# Shaping a minibinder for a NUDIX hydrolase

The target is a NUDIX hydrolase. Its site combines a highly charged helical stretch with a hydrophobic pocket bordered by lysines.

Target sequence: MPRSLKTAEIEKNSHLDYFNIAVSVDCVIFGYDNKELKVLLIKSDLEEFTGLWSLLGDLVRLDEDIESAPYRVLKERTGLDDVYLDQVYTFGDLGRHPSGRVITTAYYSLIDIKHQLKLTHNELHWHKVNDIRKLAFDHKNILDRSLERLREQVMEHPIIFNLLPEKFSLRELQDLYQAILGVNLDRRNFRKKIAHKDWLLDLDEMENDVPHRPGKLYKAKTQFRKNPGKRKTNRAEARSLID

The starting minibinder, 77 residues long: MLEEFRRAARRIIEEFMRRYGLSYSGGDPEVVLELLRIARRYAARWFFNGDNEESFERSLRELRRSLEEFLERYRRR

Predicted structure:
Amino acid sequence: MPRSLKTAEIEKNSHLDYFNIAVSVDCVIFGYDNKELKVLLIKSDLEEFTGLWSLLGDLVRLDEDIESAPYRVLKERTGLDDVYLDQVYTFGDLGRHPSGRVITTAYYSLIDIKHQLKLTHNELHWHKVNDIRKLAFDHKNILDRSLERLREQVMEHPIIFNLLPEKFSLRELQDLYQAILGVNLDRRNFRKKIAHKDWLLDLDEMENDVPHRPGKLYKAKTQFRKNPGKRKTNRAEARSLID
Amino acid sequence: MLEEFRRAARRIIEEFMRRYGLSYSGGDPEVVLELLRIARRYAARWFFNGDNEESFERSLRELRRSLEEFLERYRRR
């Protein structure tokens, strides 16, 4: 190793080290399948995390707004456009990245596994959220914080429908709420609460080919089916999450 | 109302945080996060399953008990 390695060590200990901070984004991509909330993970290719899974992420580019970065990461890794994204929190603990000083801003996404994504890479795999004990980097903490953000958001905002097909039954909706919130919900009270929010259209159709008594089908009202895309994160809800 | 429950739960969490010497910016952030997770489970349960004054007070009493049980177990470790 020539003189440049010794020079790099000196610069690493200098005042200029405070100016060499990288910024990244990490995406918690939620899906729902077989009554289980799942997250899309990728095998880590770093030696420090051999055998561990990680969230999908990348460094923010010099010519890129931070809020654009998670859309690029999703597009490059999954081919998806126009997905739901919401900012969770900024993680900047010392030592969280083995290669240097990296601060990351976490986002979560909601996608319908069956209709929005066909995995084309062996590195990408859906994992049951409840089965995850450890991830590369600090990504388990990011996942946990993102799940809590999702839990707060689904109580008051019509975002949950991003995890369902266009048409669904109230039974399916309740199962999804229970999977996200981790609580058992009373059927009668749940249906009253959902009806009061006035988010749904009755389709005058029934479920088909189900192993139980068929239920009525619904869809989200048009104004609630639009993915917010690149709109700003909900600052008020982020404050509520901390307060 | 859900907001009212959240405010009451936050006051309870702040009371326990003072009692156990915890803060949002210091100490172990995973402990504070778990207090918040417990409170959110009770808020969701109350909102969807009860949503009346008697169940409101009962749910807050149960929340207090759950927070204390968690913190006592944590402190022993």
């Amino acid at each position: 190793m020539p003189r440049s390695l010794k020079t790099a060590e000196i610069e690493k200990n200098s005042h200029l080290d405070y100016f060499n901070i990288a910024v990244s984004v990490d995406c918690v991509i939620f899906g729902y399948d077989n009554k289980e909330l799942k997250v899309l993970l990728i095998k880590s290719d770093l030696e420090e995390f051999t055998g561990l899974w990680s969230l999908l992420g990348d460094l923010v580019r010099l010519d890129e707004d931070i809020e654009s970065a998670p859309y690029r990461v999703l597009k490059e890794r999954t081919g998806l456009d126009d997905v739901y994204l919401d900012q969770v929190y900024t993680f900047g603990d010392l030592g969280r990245h083995p290669s240097g000083r990296v601060i990351t801003t976490a986002y979560y996404s909601l996608i319908d596994i069956k209709h929005q994504l066909k995995l084309t890479h062996n590195e990408l795999h859906w994992h049951k959220v409840n089965d995850i004990r450890k991830l590369a980097f600090d990504h388990k903490n990011i996942l946990d914080r993102s799940l809590e953000r999702l839990r707060e958001q689904v109580m008051e905002h019509p975002i949950i429908f991003n995890l369902l097909p266009e048409k669904f039954s109230l039974r399916e909706l309740q199962d999804l709420y229970q999977a996200i919130l981790g609580v058992n919900l009373d059927r009668r009270n749940f249906r009253k609460k959902i009806a009061h929010k006035d988010w749904l259209l009755d389709l005058d159709e029934m479920e088909n080919d189900v192993p139980h008594r068929p239920g009525k089908l619904y869809k989200a009202k048009t104004q609630f089916r639009k993915n917010p895309g690149k709109r700003k994160t909900n600052r008020a809800e982020a404050r509520s999450l901390i307060d | 109302m859900l907001e009212e429950f959240r405010r009451a739960a936050r006051r309870i969490i702040e009371e326990f945080m003072r009692r156990y010497g915890l803060s949002y910016s210091g100490g172990d952030p995973e402990v504070v996060l778990e207090l918040l997770r417990i409170a959110r489970r009770y808020a969701a349960r109350w909102f969807f399953n009860g949503d009346n004054e008697e169940s409101f007070e009962r749910s807050l009493r149960e929340l207090r008990r759950s927070l204390e049980e968690f913190l006592e177990r944590y402190r022993r470790r």

All structures and binding effects described here are computed, not measured. Each candidate is made from the parent, the best design so far, and compared with it.

## The pocket and its rim

What happens when binder Tyr24 goes to Phe, Ala44 to Asp and Phe48 to Leu? Tyr24 grazes target Ile242, Ala44 rests on target Met155, and Phe48 sits in the pocket of Met155, Tyr177, Leu181, Leu185, Phe190 and Lys193. Predicted affinity falls sharply. No reliable pose emerges, and the blame cannot be divided among the replacements.

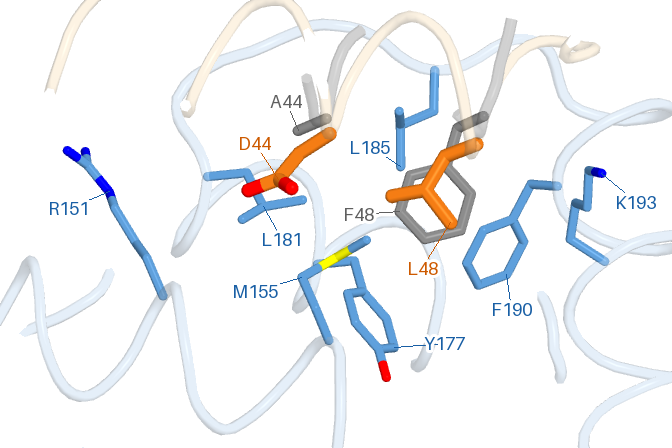
Phe48 to Leu and Ala44 to Asp, with old side chains gray, new ones orange, and target residues, including Met155 and Phe190, blue. The close-ups each come from a single predicted structure, whose polar contacts are dashed; the description keeps to bonds found in a majority of the models.

How does Phe48 to Leu fare alone, in that pocket at the end of the binder's second helix? It comes out behind in the prediction, again without a dependable pose. The smaller leucine probably fills the space less well than the ring.

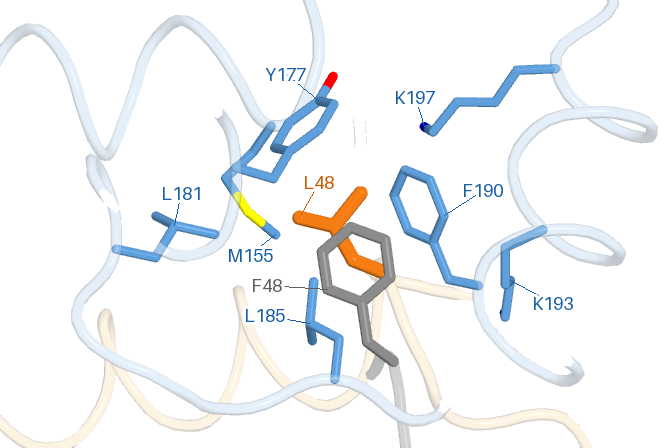
Phe48 to Leu among target Met155, Tyr177 and Phe190.

What about binder Ala44 to Pro, against target Met155? The prediction is essentially unchanged, and the parent stays. Proline touches target Met155, Leu181 and Val183, while binder Arg6 loses its salt bridge to target Glu156, so gains and losses may cancel.

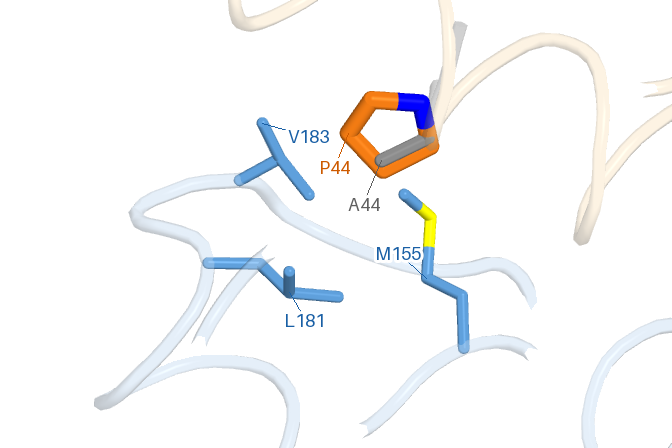
Ala44 to Pro beside target Met155, Leu181 and Val183.

## The charged helix

Binder Leu33, in the second helix, lies against target Arg145, so what does Leu33 to Asp do? Predicted affinity rises, and this candidate becomes the parent. Asp33 makes no lasting target contact, although binder Phe47 now reaches target Lys197. A polar residue may suit these charged surroundings better than leucine, but the contacts offer no clear explanation.

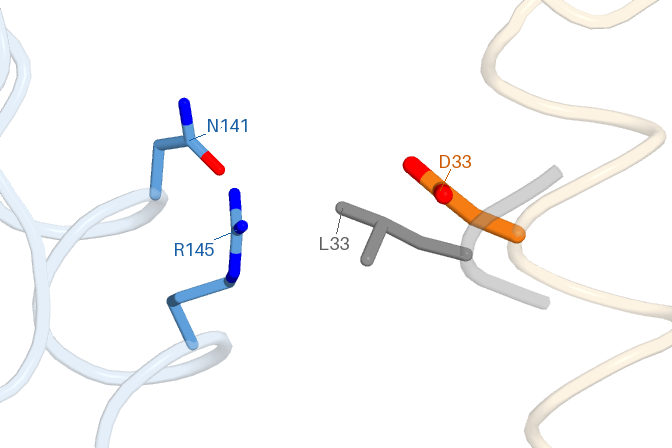
Leu33 to Asp near target Asn141 and Arg145.

## Around target Met155

What follows from binder Leu2 to Val, Arg37 to Val and Ala44 to Glu? On the target, Leu2 touches Met155 and Glu156, Arg37 brushes Glu148, and Ala44 meets Met155 and Leu181. The set is computed to be strongly unfavorable, and the binder cannot be placed with confidence. An acid against the hydrophobic rim is a plausible cause, though it is not tested alone.

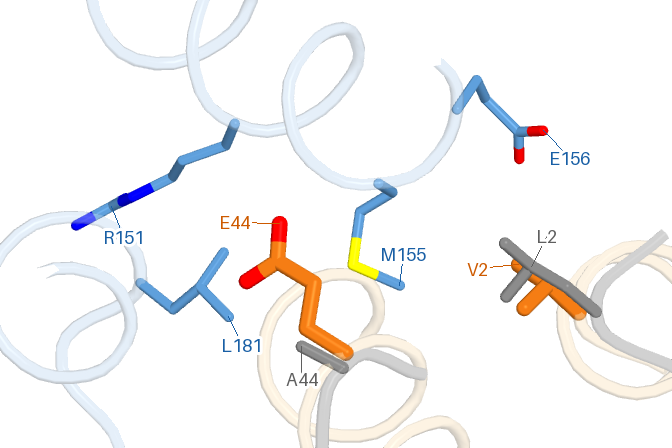
Ala44 to Glu and Leu2 to Val, with target Met155, Glu156 and Leu181.

Binder Arg6 and Arg40 form salt bridges with target Glu156 and Glu148 respectively, and Phe48 occupies the pocket. What if Arg6 goes to Gly, Arg40 to Tyr and Phe48 to Ala? The candidate comes out far behind in the prediction, with no trustworthy pose. An emptied pocket could account for this, but the arginine replacements may contribute.

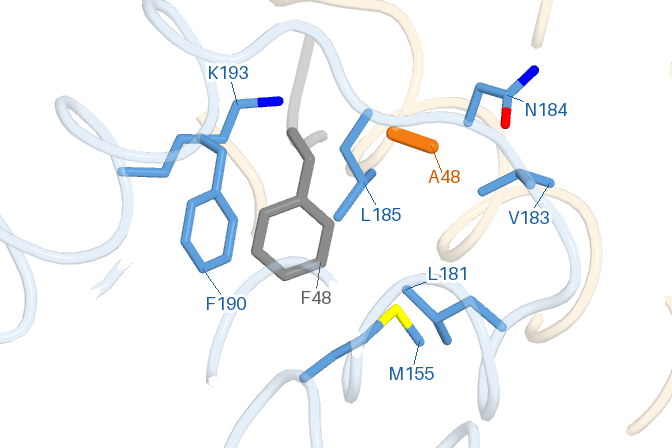
Phe48 to Ala among target Leu181, Leu185 and Phe190.

How does the pocket respond to binder Phe48 to Ser by itself? Predicted affinity falls steeply, and no convincing complex forms. Small, polar serine presumably cannot supply the ring's hydrophobic packing.

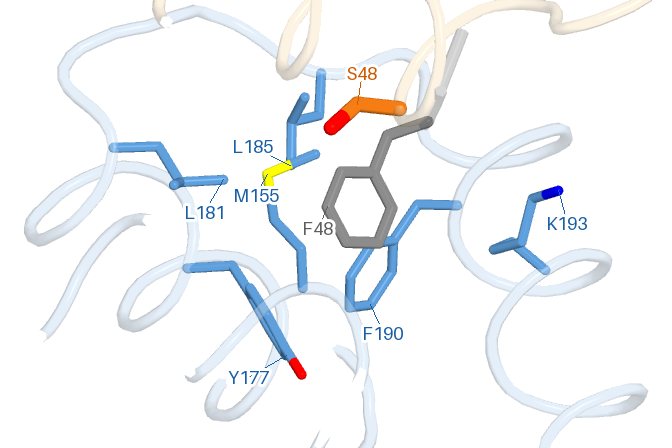
Phe48 to Ser, laid onto the parent's pose, with target Tyr177, Leu185 and Phe190.

## From the charged helix to the pocket

What comes of binder Arg40 to Gln, at the salt bridge with target Glu148? The replacement is computed to be favorable and joins Asp33 in the parent. Gln40 lies against target Arg151, and binder Arg45 picks up target Val183. Neutral glutamine is likely an easier neighbor for Arg151 than another positive charge, enough to outweigh the salt bridge.

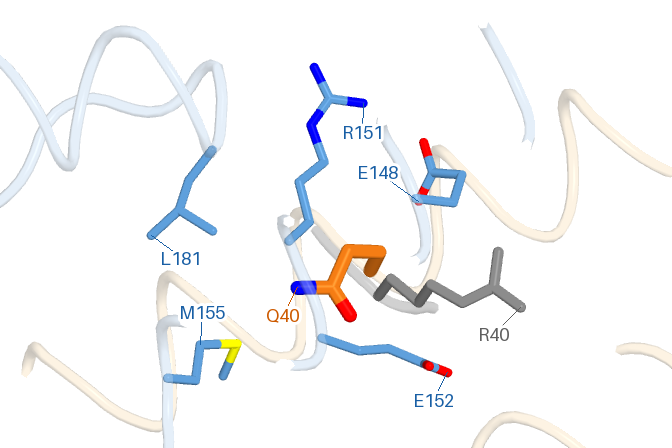
Arg40 to Gln near target Glu148, Arg151 and Glu152.

What about binder Asp33 to Phe, Phe48 to Trp and Asn52 to Thr, where only the pocket residue Phe48 has steady target contacts? The parent stays ahead in the prediction. Phe33 meets target Asp144, Arg145 and Glu148, while Trp48 gains target Ile194 but loses Leu181. The larger ring may fit the pocket less well, though its effect is not isolated.

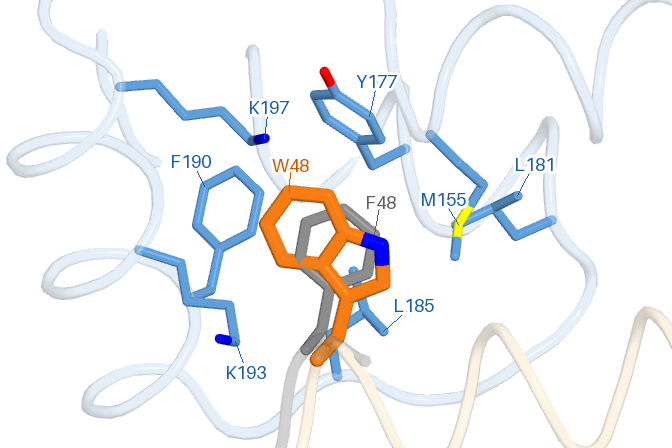
Phe48 to Trp among target Tyr177, Leu181 and Phe190.

In the binder's first helix, Leu2 touches target Met155 and Glu156, and Arg6 now leans on target Glu152. How do Leu2 to Pro and Arg6 to Leu fare together with Phe48 to Leu in the pocket? Predicted affinity falls a long way, and the pose is uncertain. Leu48 was already unfavorable alone, and the first-helix replacements may add to the cost.

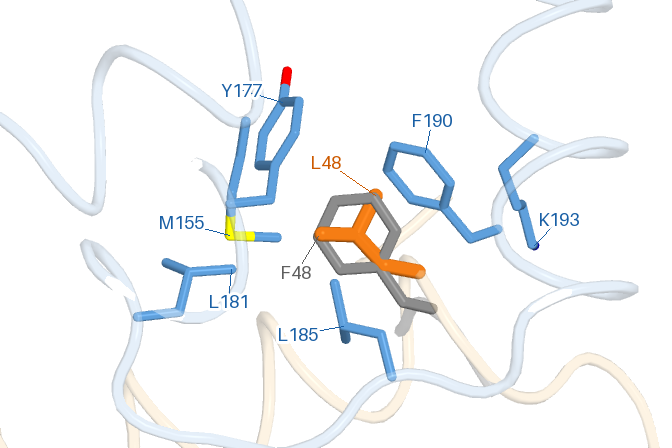
Phe48 to Leu with target Met155, Leu185 and Phe190.

## The flanks of the site

What results from binder Asp33 to Phe, Phe47 to Trp and Arg73 to Glu? Of these, only Phe47 consistently touches the target, at Met155, Lys193 and Lys197. The candidate comes out about level in the prediction and is not kept. Phe33 again meets target Asp144, Arg145 and Glu148, Trp47 loses Lys197, and Glu73 finds no steady partner. Extra contact does not necessarily improve a design.

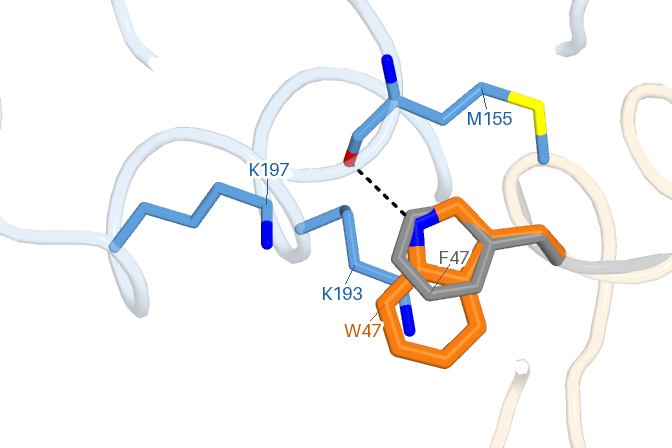
Phe47 to Trp beside target Met155, Lys193 and Lys197.

And binder Asp33 to His, Arg37 to Ala and Asn52 to Thr? Arg37 only skims target Arg151, and the others have no lasting contact. This candidate comes out ahead in the prediction, and all three replacements carry forward. His33 hydrogen-bonds to target Asn141 and Glu148 and rests against Asp144 and Arg145. Target Glu148 also gains packing from binder Leu36 and a hydrogen bond from Gln40 to its backbone. Since Ala37 and Thr52 add no contacts, histidine is a plausible contributor, but this candidate cannot establish that.

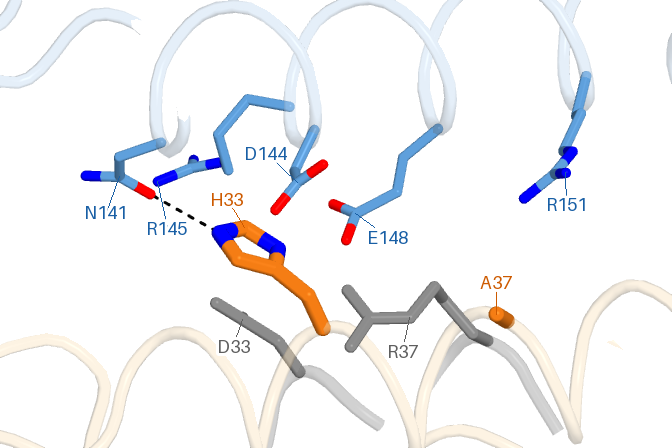
Asp33 to His and Arg37 to Ala, with target Asn141, Glu148 and Arg151.

What does binder Phe47 to Trp do alone, against target Met155, Lys193 and Lys197? Predicted affinity holds about steady, and the parent keeps Phe47. Trp47 retains Met155 and Lys193, gives up Lys197, and hydrogen-bonds through its backbone to Lys193, apparently an even trade.

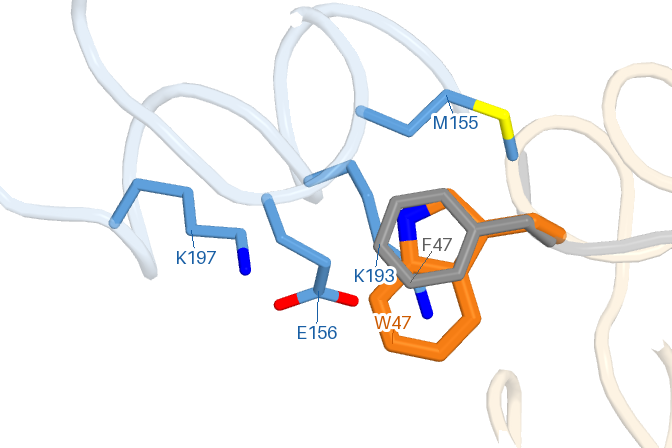
Phe47 to Trp with target Met155, Glu156, Lys193 and Lys197.

What if binder His33, hydrogen-bonded to target Asn141 and Glu148, goes to Phe? The replacement is computed to be highly unfavorable. Phe33 still lies against target Asp144 and Arg145, but histidine's hydrogen bonds vanish, and binder Gln40 shifts its bond from the backbone of target Glu148 to that of Arg151. This suggests that histidine's polar atoms supply something a ring alone cannot.

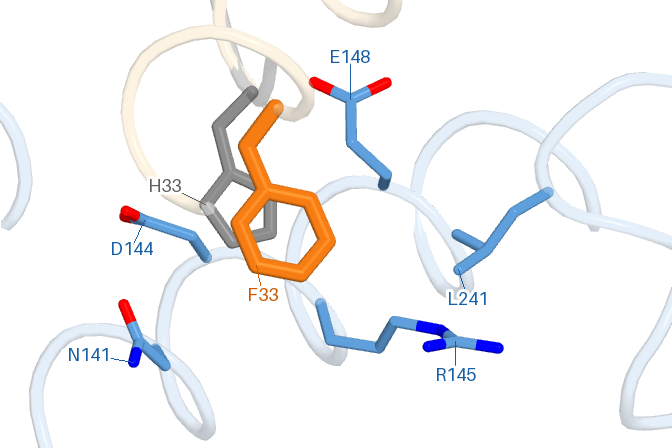
His33 to Phe near target Asn141, Asp144, Arg145 and Glu148.

How does binder Phe47 to Gln fare where the ring spans target Met155, Lys193 and Lys197? It lands far behind in the prediction. Gln47 keeps only Met155, and neighboring Phe48 loses target Leu181. An aromatic face probably suits the lysines' hydrocarbon stems and may help seat Phe48.

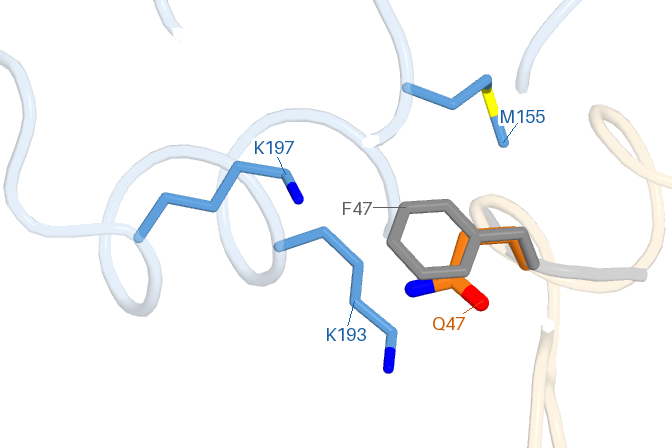
Phe47 to Gln beside target Met155, Lys193 and Lys197.

## Behind the contact face

Does Leu67 to Val matter, at a position in the binder's third helix without steady target contact? The prediction hardly moves, and the parent is retained. Valine likewise stays clear of the target, which probably explains the indifference.

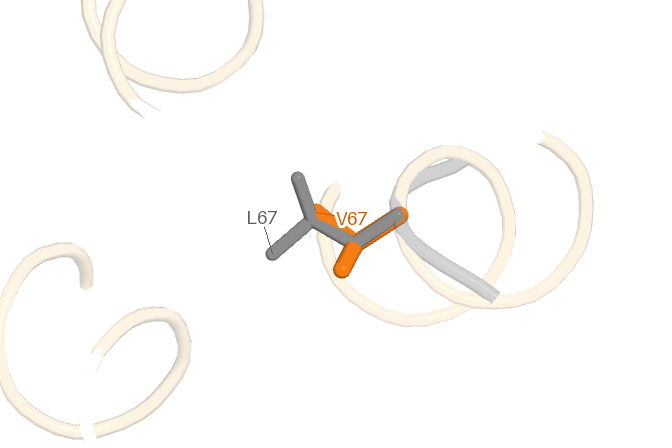
Leu67 to Val, with no target residue near enough to draw.

## The whole interface

The best design carries Leu33 to His, Arg37 to Ala, Arg40 to Gln and Asn52 to Thr. It comes out far ahead of the start in the prediction, with a confidently modelled interface.

Its sequence: MLEEFRRAARRIIEEFMRRYGLSYSGGDPEVVHELLAIAQRYAARWFFNGDTEESFERSLRELRRSLEEFLERYRRR

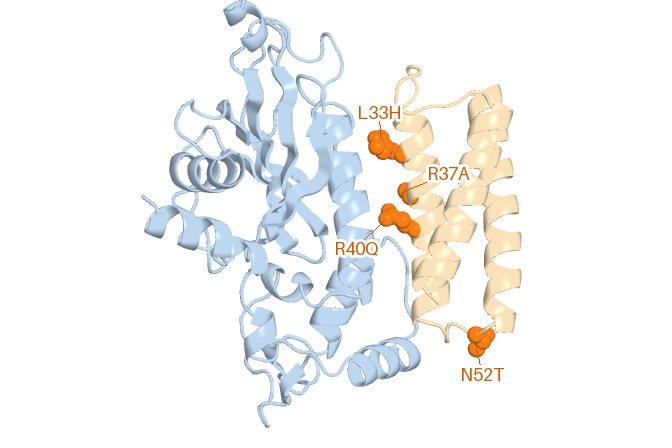
The final complex, with the target pale blue, the binder pale orange, and side chains that differ from the start as orange spheres.

What does this target want from a binder? The predictions favor adjacent aromatic residues: Phe48 in the hydrophobic pocket, and Phe or Trp at binder position 47 against target Met155 and Lys193. Along the charged helix, they favor binder His33, hydrogen-bonded to target Asn141 and Glu148, and neutral Gln40 over arginine beside target Arg151. Binder position 44 accepts compact, uncharged Ala or Pro.

The predictions argue against Leu or Ser at binder position 48, Gln at 47, and Phe in place of His33. Acids at 44 and Ala or Trp at 48 also look risky, although that evidence comes only from combined replacements.